# Designing a minibinder against a DUF4376 domain-containing protein

The site on this Bacteroidota DUF4376 domain-containing protein posed a mixed chemical problem: an exposed strand offered backbone hydrogen bonds, while the surface around it interleaved hydrophobic side chains with many acidic ones. A binder had to pair with that strand and suit both kinds of neighbor. All structures and binding effects here were predicted by computation, not measured in a laboratory.

Target sequence: MASKTKRNAYLPLSWDDDYCQIEIVPAENRESIEKRIIEVKILSDQSREGRGFTEIFEVDQMSITTFSKEILTEPLSQLLTNYKFEKAKSINYVGYKIANCETTSTKAFGFSNFTIFFDTEEEFVEHIWLSINSTASRTEISREQFKLIKDALYSLGEEYEMVLADWNSLQLIDLSNRNQIDKYLNGYWK

Starting binder: RERETYLIILWRFLLEGPGDIDIQFIFKVPYNRDNREERESILERLNRAFEKFYEENLRDILTDEQVDELFDQFEDFLEDVAERLGLE

The 88-residue binder laid its first strand along the target from Arg51 to Gln61. Its second strand reached target Gln21 and Trp167, and two helices added flanking contacts. Each design changed the reference, meaning the best binder so far, which was initially the starting sequence.

## Design 1: E56K

With E56K, engagement with the target was predicted to be preserved. In the binder's first helix, Glu56 rested against target Thr135, and lysine did the same. Charge seemed to matter little there, and the reference stayed as it was.

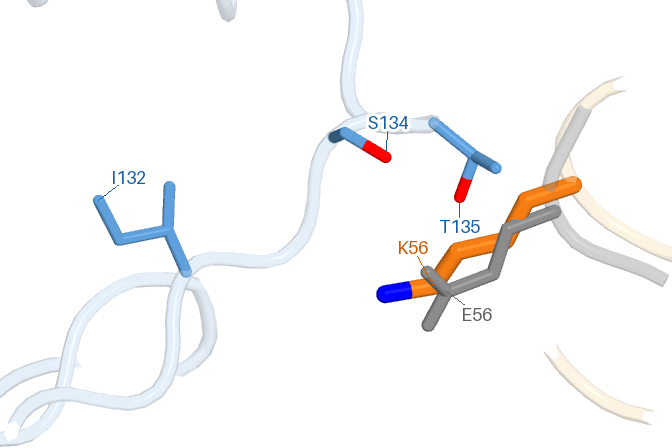
E56K is shown near target Ile132, Ser134 and Thr135, with the old side chain gray, the new one orange and target residues blue. These views use one predicted model apiece and draw its polar contacts as dashes; the text goes by what most predictions agree on, which may be fewer bonds.

## Design 2: Y6W and R45A

My read on Y6W with R45A was a probable loss in affinity. On the first strand, binder Tyr6 lay against target Cys20, Val59 and Gln61. Tryptophan kept the backbone bond to Val59 but lost the side-chain contact with it, perhaps fitting less well. Helical Ala45 met target Asp16, where arginine had no steady partner, so either change could have been responsible.

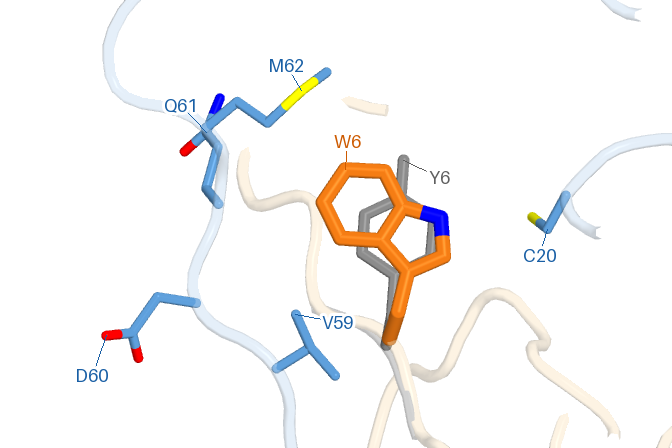
Y6W is shown with target Cys20, Val59 and Gln61.

## Design 3: R48L and K52R

The predicted consequence of R48L and K52R was preserved binding. In the first helix, Leu48 gave up arginine's salt bridge to target Asp16 and hydrogen bond to the Val94 backbone. Binder Arg52 kept lysine's contacts with target Trp15 and Asp18 and added a salt bridge to Asp17. The effects may have cancelled or both been small; neither change was kept.

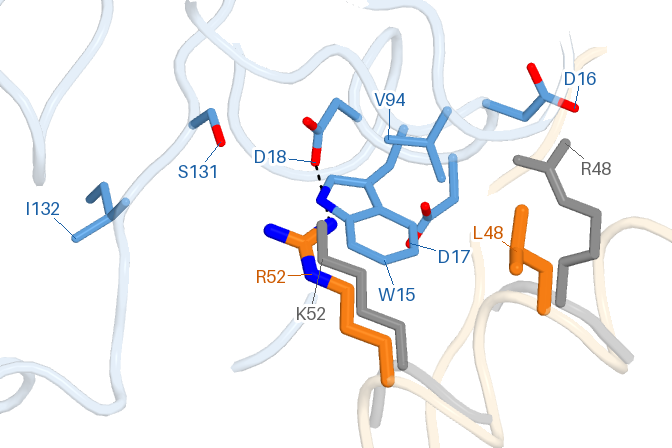
R48L and K52R are shown with target Trp15, Asp16, Asp17, Asp18 and Val94.

## Design 4: I8N and K28M

The sequence containing I8N and K28M bound more loosely in the model. Binder Ile8, on the first strand, had nestled among target Arg36, Phe57, Val59 and Trp167; polar asparagine held only Phe57. On the second strand, Met28 still touched target Cys20 and Trp167 but lost Lys28's salt bridge to Glu23 and backbone bond to Gln21. Both losses were plausible causes.

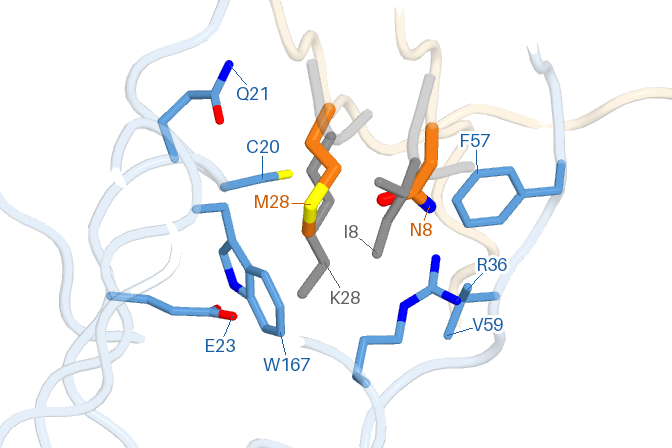
I8N and K28M are shown with target Glu23, Phe57, Val59 and Trp167.

## Design 5: I9R and R84N

Against the reference, I9R with R84N was predicted to be far weaker. Binder Arg9 still touched target Ile56, but put a charge against that hydrophobic side chain. In the second helix, Asn84 also kept Ile56 while losing Arg84's hold on Thr54 and salt bridge to Glu55. Both changes disturbed one stretch of the target strand, so their effects could not be separated.

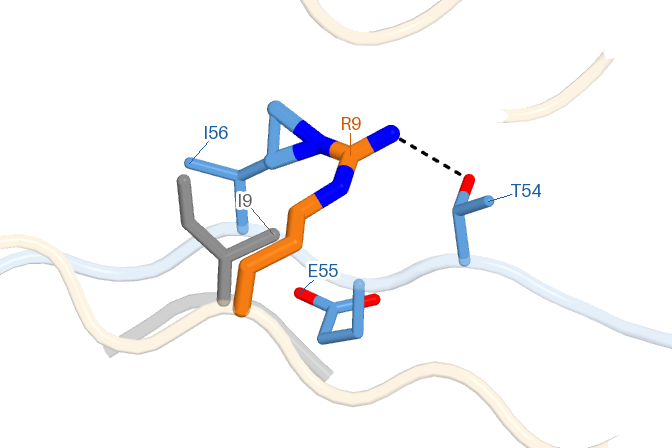
I9R is shown with target Thr54, Glu55 and Ile56.

## Design 6: K28F and R45Q

With K28F and R45Q, engagement was expected to be impaired. Binder Phe28 added target Val59 to its neighbors but could not form the salt bridge to Glu23. Binder Gln45 picked up target Asp16. I suspected the missing charge, though this pair did not isolate it.

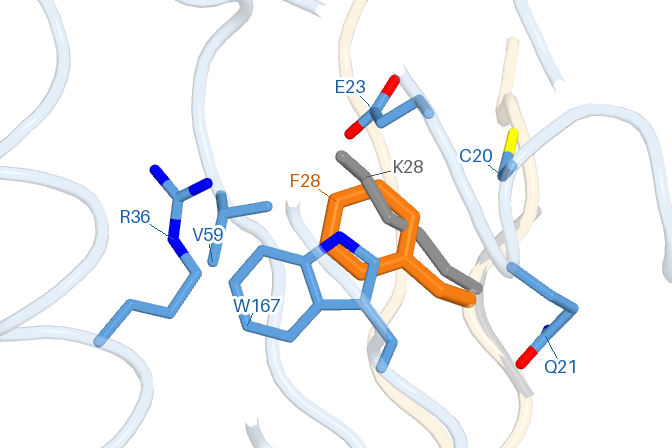
K28F is shown with target Cys20, Glu23, Val59 and Trp167.

## Design 7: R48H

My read on R48H was probably no real difference in affinity. Histidine lay against target Asp16 and hydrogen-bonded to it, replacing the salt bridge and dropping the bond to Val94. Arginine appeared dispensable here, but the change offered no reason to replace the reference.

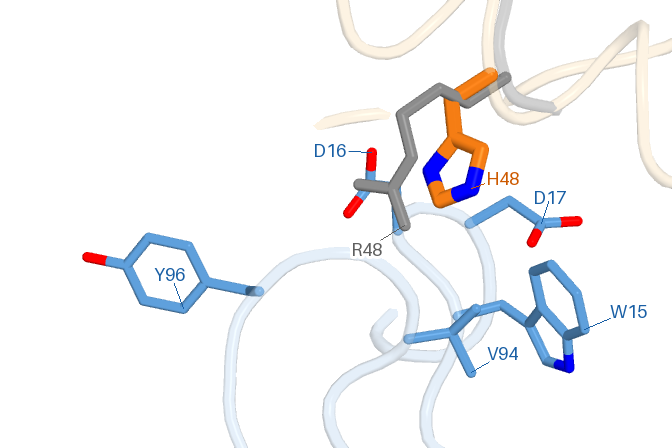
R48H is shown with target Asp16, Val94 and Tyr96.

## Design 8: K28Y

The computed consequence of K28Y was weakened binding. Tyrosine gained contact with target Val59 and a hydrogen bond to Arg36, but the Glu23 salt bridge vanished and binder Ile8 lost Trp167. This change came alone, so the cost belonged to position 28. Lysine probably suited it by laying its carbon chain against Trp167 while delivering a charge to Glu23.

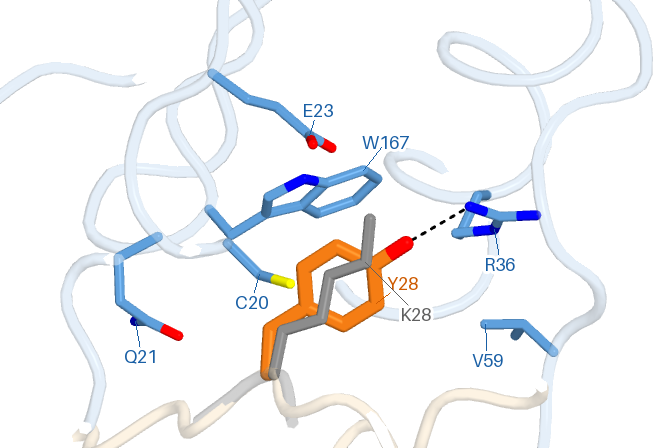
K28Y is shown with target Glu23, Arg36, Val59 and Trp167.

## Design 9: I9L and K28F

The sequence containing I9L and K28F was predicted to bind more loosely. Binder Leu9 kept isoleucine's contact with target Ile56, while Phe28 again lacked the bridge to Glu23. That made position 28 the likelier cause, without clearing the leucine.

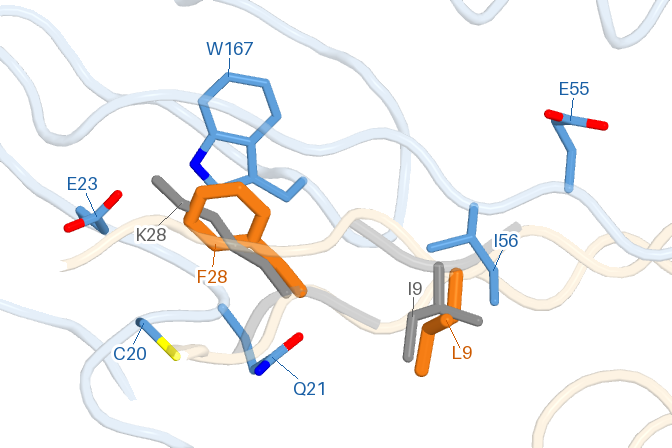
I9L and K28F are shown with target Glu23, Ile56 and Trp167.

## Design 10: R3Y and K28F

Compared with the reference, R3Y with K28F was modelled as weaker. Position 3, in the binder's N-terminal loop, only grazed target Gln61 with either side chain. Phe28 retained target Cys20 and Trp167 but not Glu23, again the more persuasive explanation.

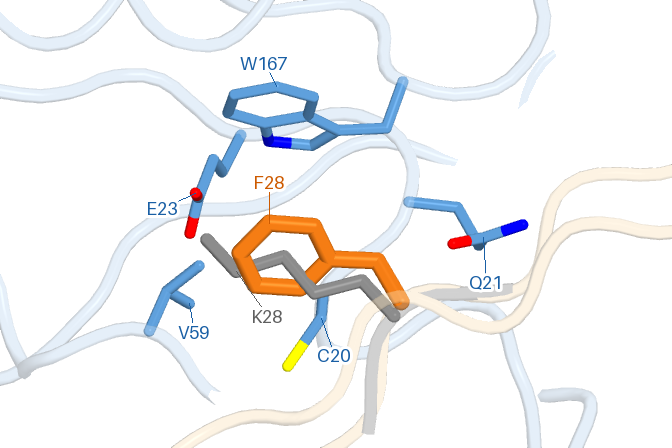
K28F is shown with target Cys20, Gln21, Glu23 and Trp167.

## Design 11: I8Q and E56F

With I8Q and E56F, engagement was predicted to suffer. Like asparagine, binder Gln8 held target Phe57 but lost Arg36, Val59 and Trp167. Binder Phe56 touched target Asn133 as well as Thr135. An amide in a largely hydrophobic pocket seemed the likelier problem, though it was not tested alone.

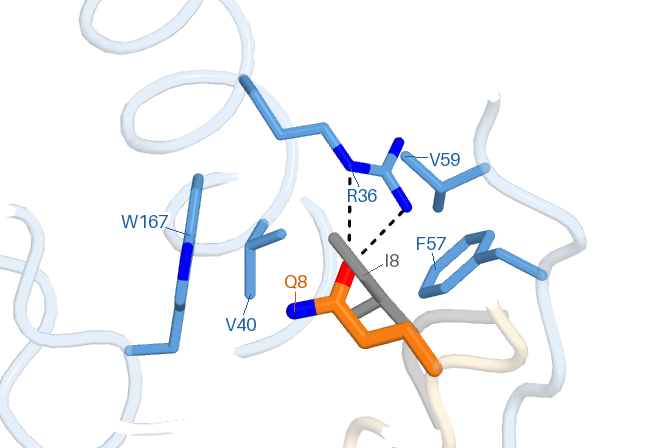
I8Q is shown with target Arg36, Phe57, Val59 and Trp167.

## Design 12: D22A and K28F

My read on D22A with K28F was a probable drop in affinity. On the second strand, Ala22 lost aspartate's salt bridge to target Arg48, and Phe28 lost the one to target Glu23. Either could have contributed, and the starting binder remained the reference.

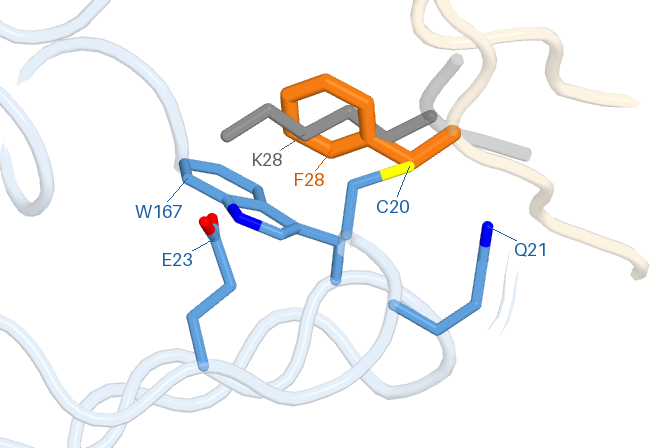
K28F is shown with target Cys20, Gln21, Glu23 and Trp167.

## Design 13: K52N

The predicted consequence of K52N was strengthened binding, and this design became the reference. Binder Lys52 had touched target Trp15 and formed a salt bridge with Asp18, whereas asparagine had no steady partner. Elsewhere, binder Tyr6 gained target Tyr19, Arg12 leaned on Phe53 and Arg3 paired with Asp60, while other contacts lapsed. The binder may have settled differently, but the local contacts did not explain the gain.

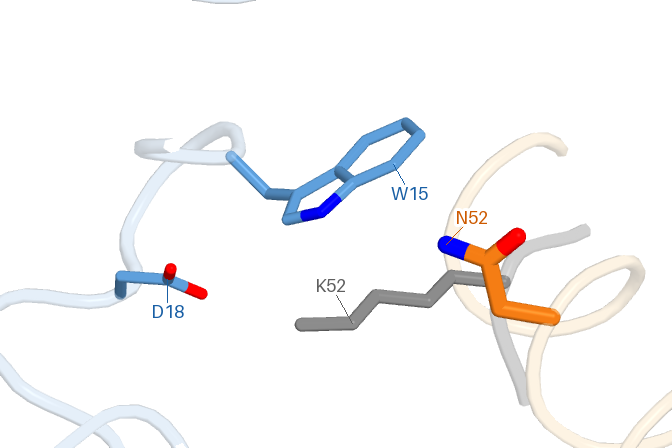
K52N is shown with target Trp15 and Asp18.

## Design 14: L10K and L14P

The sequence adding L10K and L14P bound more tightly in the model, and both changes joined K52N in the reference. On the first strand, Leu10 had rested on target Phe53. Lysine kept the backbone pairing with Glu55, added a salt bridge to it, and lay along Val40, hydrogen-bonding to the backbone of Val40 and Lys41. Such carbonyls are natural partners for an ammonium group.

Binder Pro14, lacking an amide hydrogen, traded leucine's backbone bond with target Arg51 for a close contact. Lysine offered the clearer rationale, but neither change could be credited separately.

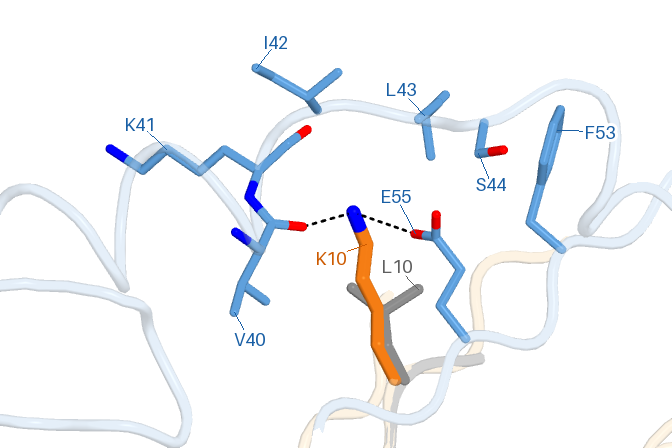
L10K is shown with target Val40, Lys41, Phe53 and Glu55.

## Design 15: Y6R and F27I

Against the new reference, Y6R with F27I was predicted to be far weaker. Binder Arg6 kept the backbone bond to target Val59 but lost the ring's contacts with Tyr19, Cys20, Val59 and Gln61. On the second strand, Phe27 had covered target Asp17 and Gln21, whereas isoleucine merely brushed Gln21 and Asn168. Both changes removed aromatic surface from the interface.

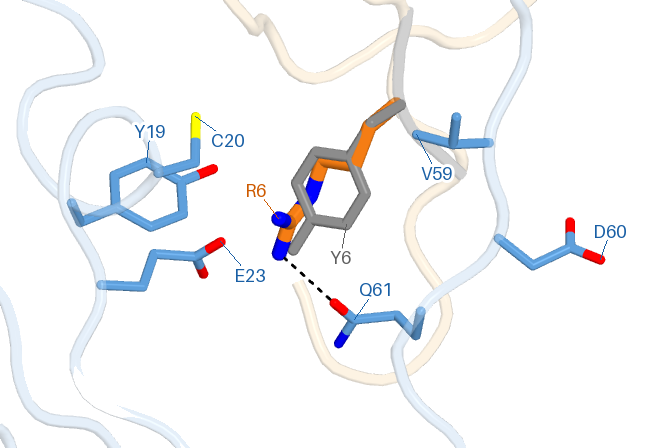
Y6R is shown with target Tyr19, Cys20, Val59 and Gln61.

## Design 16: D22E

With D22E, engagement was expected to be preserved. Binder Asp22 no longer had a steady target partner in this reference, and the longer glutamate found none either. The change was not carried forward.

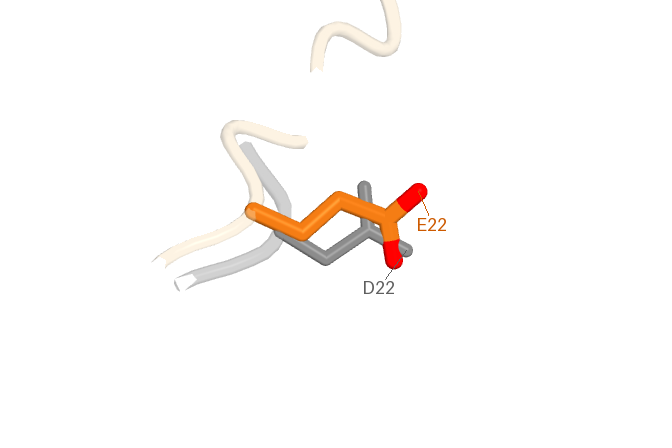
D22E is shown with no target residue close enough to be drawn.

## Design 17: T5I and Y6R

My read on T5I with Y6R was probably a large loss in affinity. Binder Thr5 had lain against target Glu58, beside Tyr6 on the first strand. The altered binder could not be placed reliably, so its new contacts could not be interpreted.

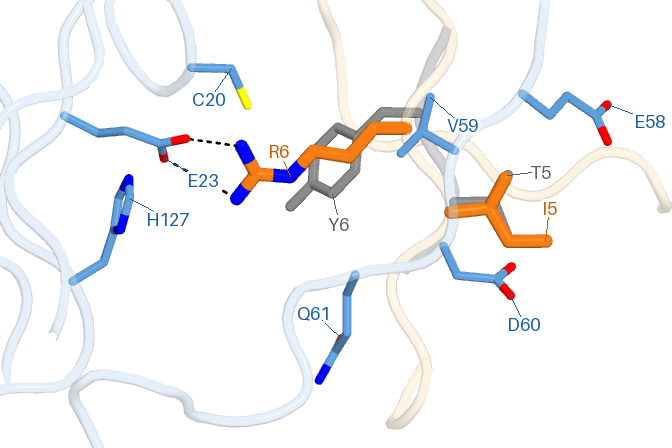
T5I and Y6R are shown with target Cys20, Glu58, Val59 and Gln61.

## Design 18: Y6R

The computed consequence of Y6R alone was greatly weakened binding, again without a trustworthy placement. This change could therefore account for both earlier designs that carried it. Despite nearby acidic residues, the target seemed to favor a ring of tyrosine's shape here, consistent with the poorer showing of the tryptophan design.

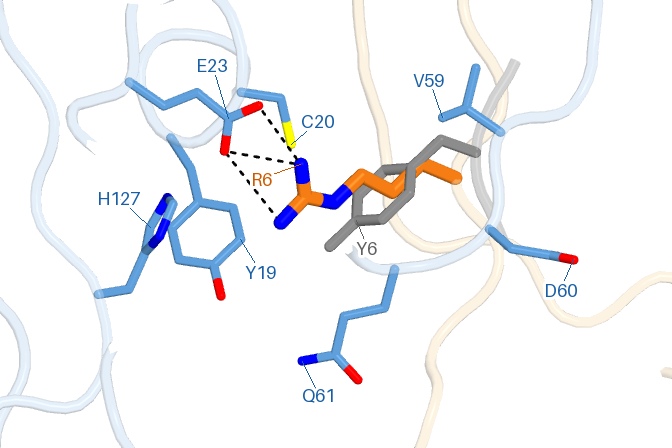
Y6R is shown with target Tyr19, Cys20, Glu23, Val59 and Gln61.

## The resulting binder

The best design carried L10K, L14P and K52N. It was predicted to bind far better than the start, with a confidently modelled interface.

Final binder: RERETYLIIKWRFPLEGPGDIDIQFIFKVPYNRDNREERESILERLNRAFENFYEENLRDILTDEQVDELFDQFEDFLEDVAERLGLE

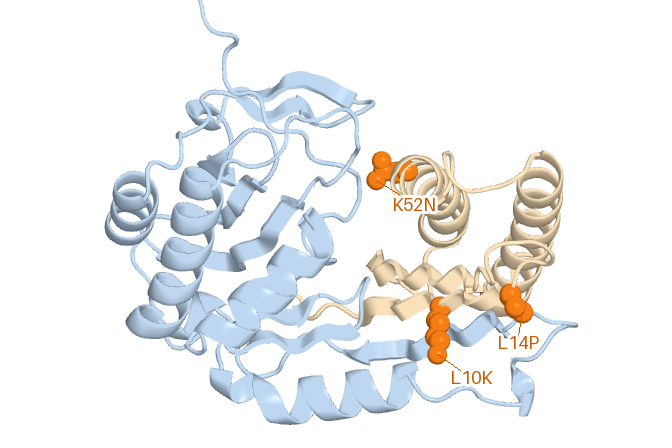
The final complex shows the target in pale blue, the binder in pale orange and the changed side chains as orange spheres.

## What this target wanted

The predictions favored a binder strand paired with target Phe53, Glu55, Phe57 and Val59. The clearest side-chain preferences were binder Tyr6, against target Tyr19, Cys20 and Val59, and binder Lys28, running past Trp167 to Glu23.

On evidence from paired changes, they also favored hydrophobic Ile8 against target Val59 and Trp167, Ile9 against Ile56, and the long Arg84 reaching Thr54. Binder Lys10, engaging target Glu55 and the Val40 and Lys41 backbone, was favored together with Pro14. Asparagine beat lysine at binder position 52 for unclear reasons, while positions 48 and 56 tolerated some variation.

The changes to avoid were arginine at binder position 6, uncharged replacements at 28, amides at 8, and I9R combined with R84N. Positive charge appeared useful where it reached a specific partner, and extra contacts alone did not guarantee tighter predicted binding.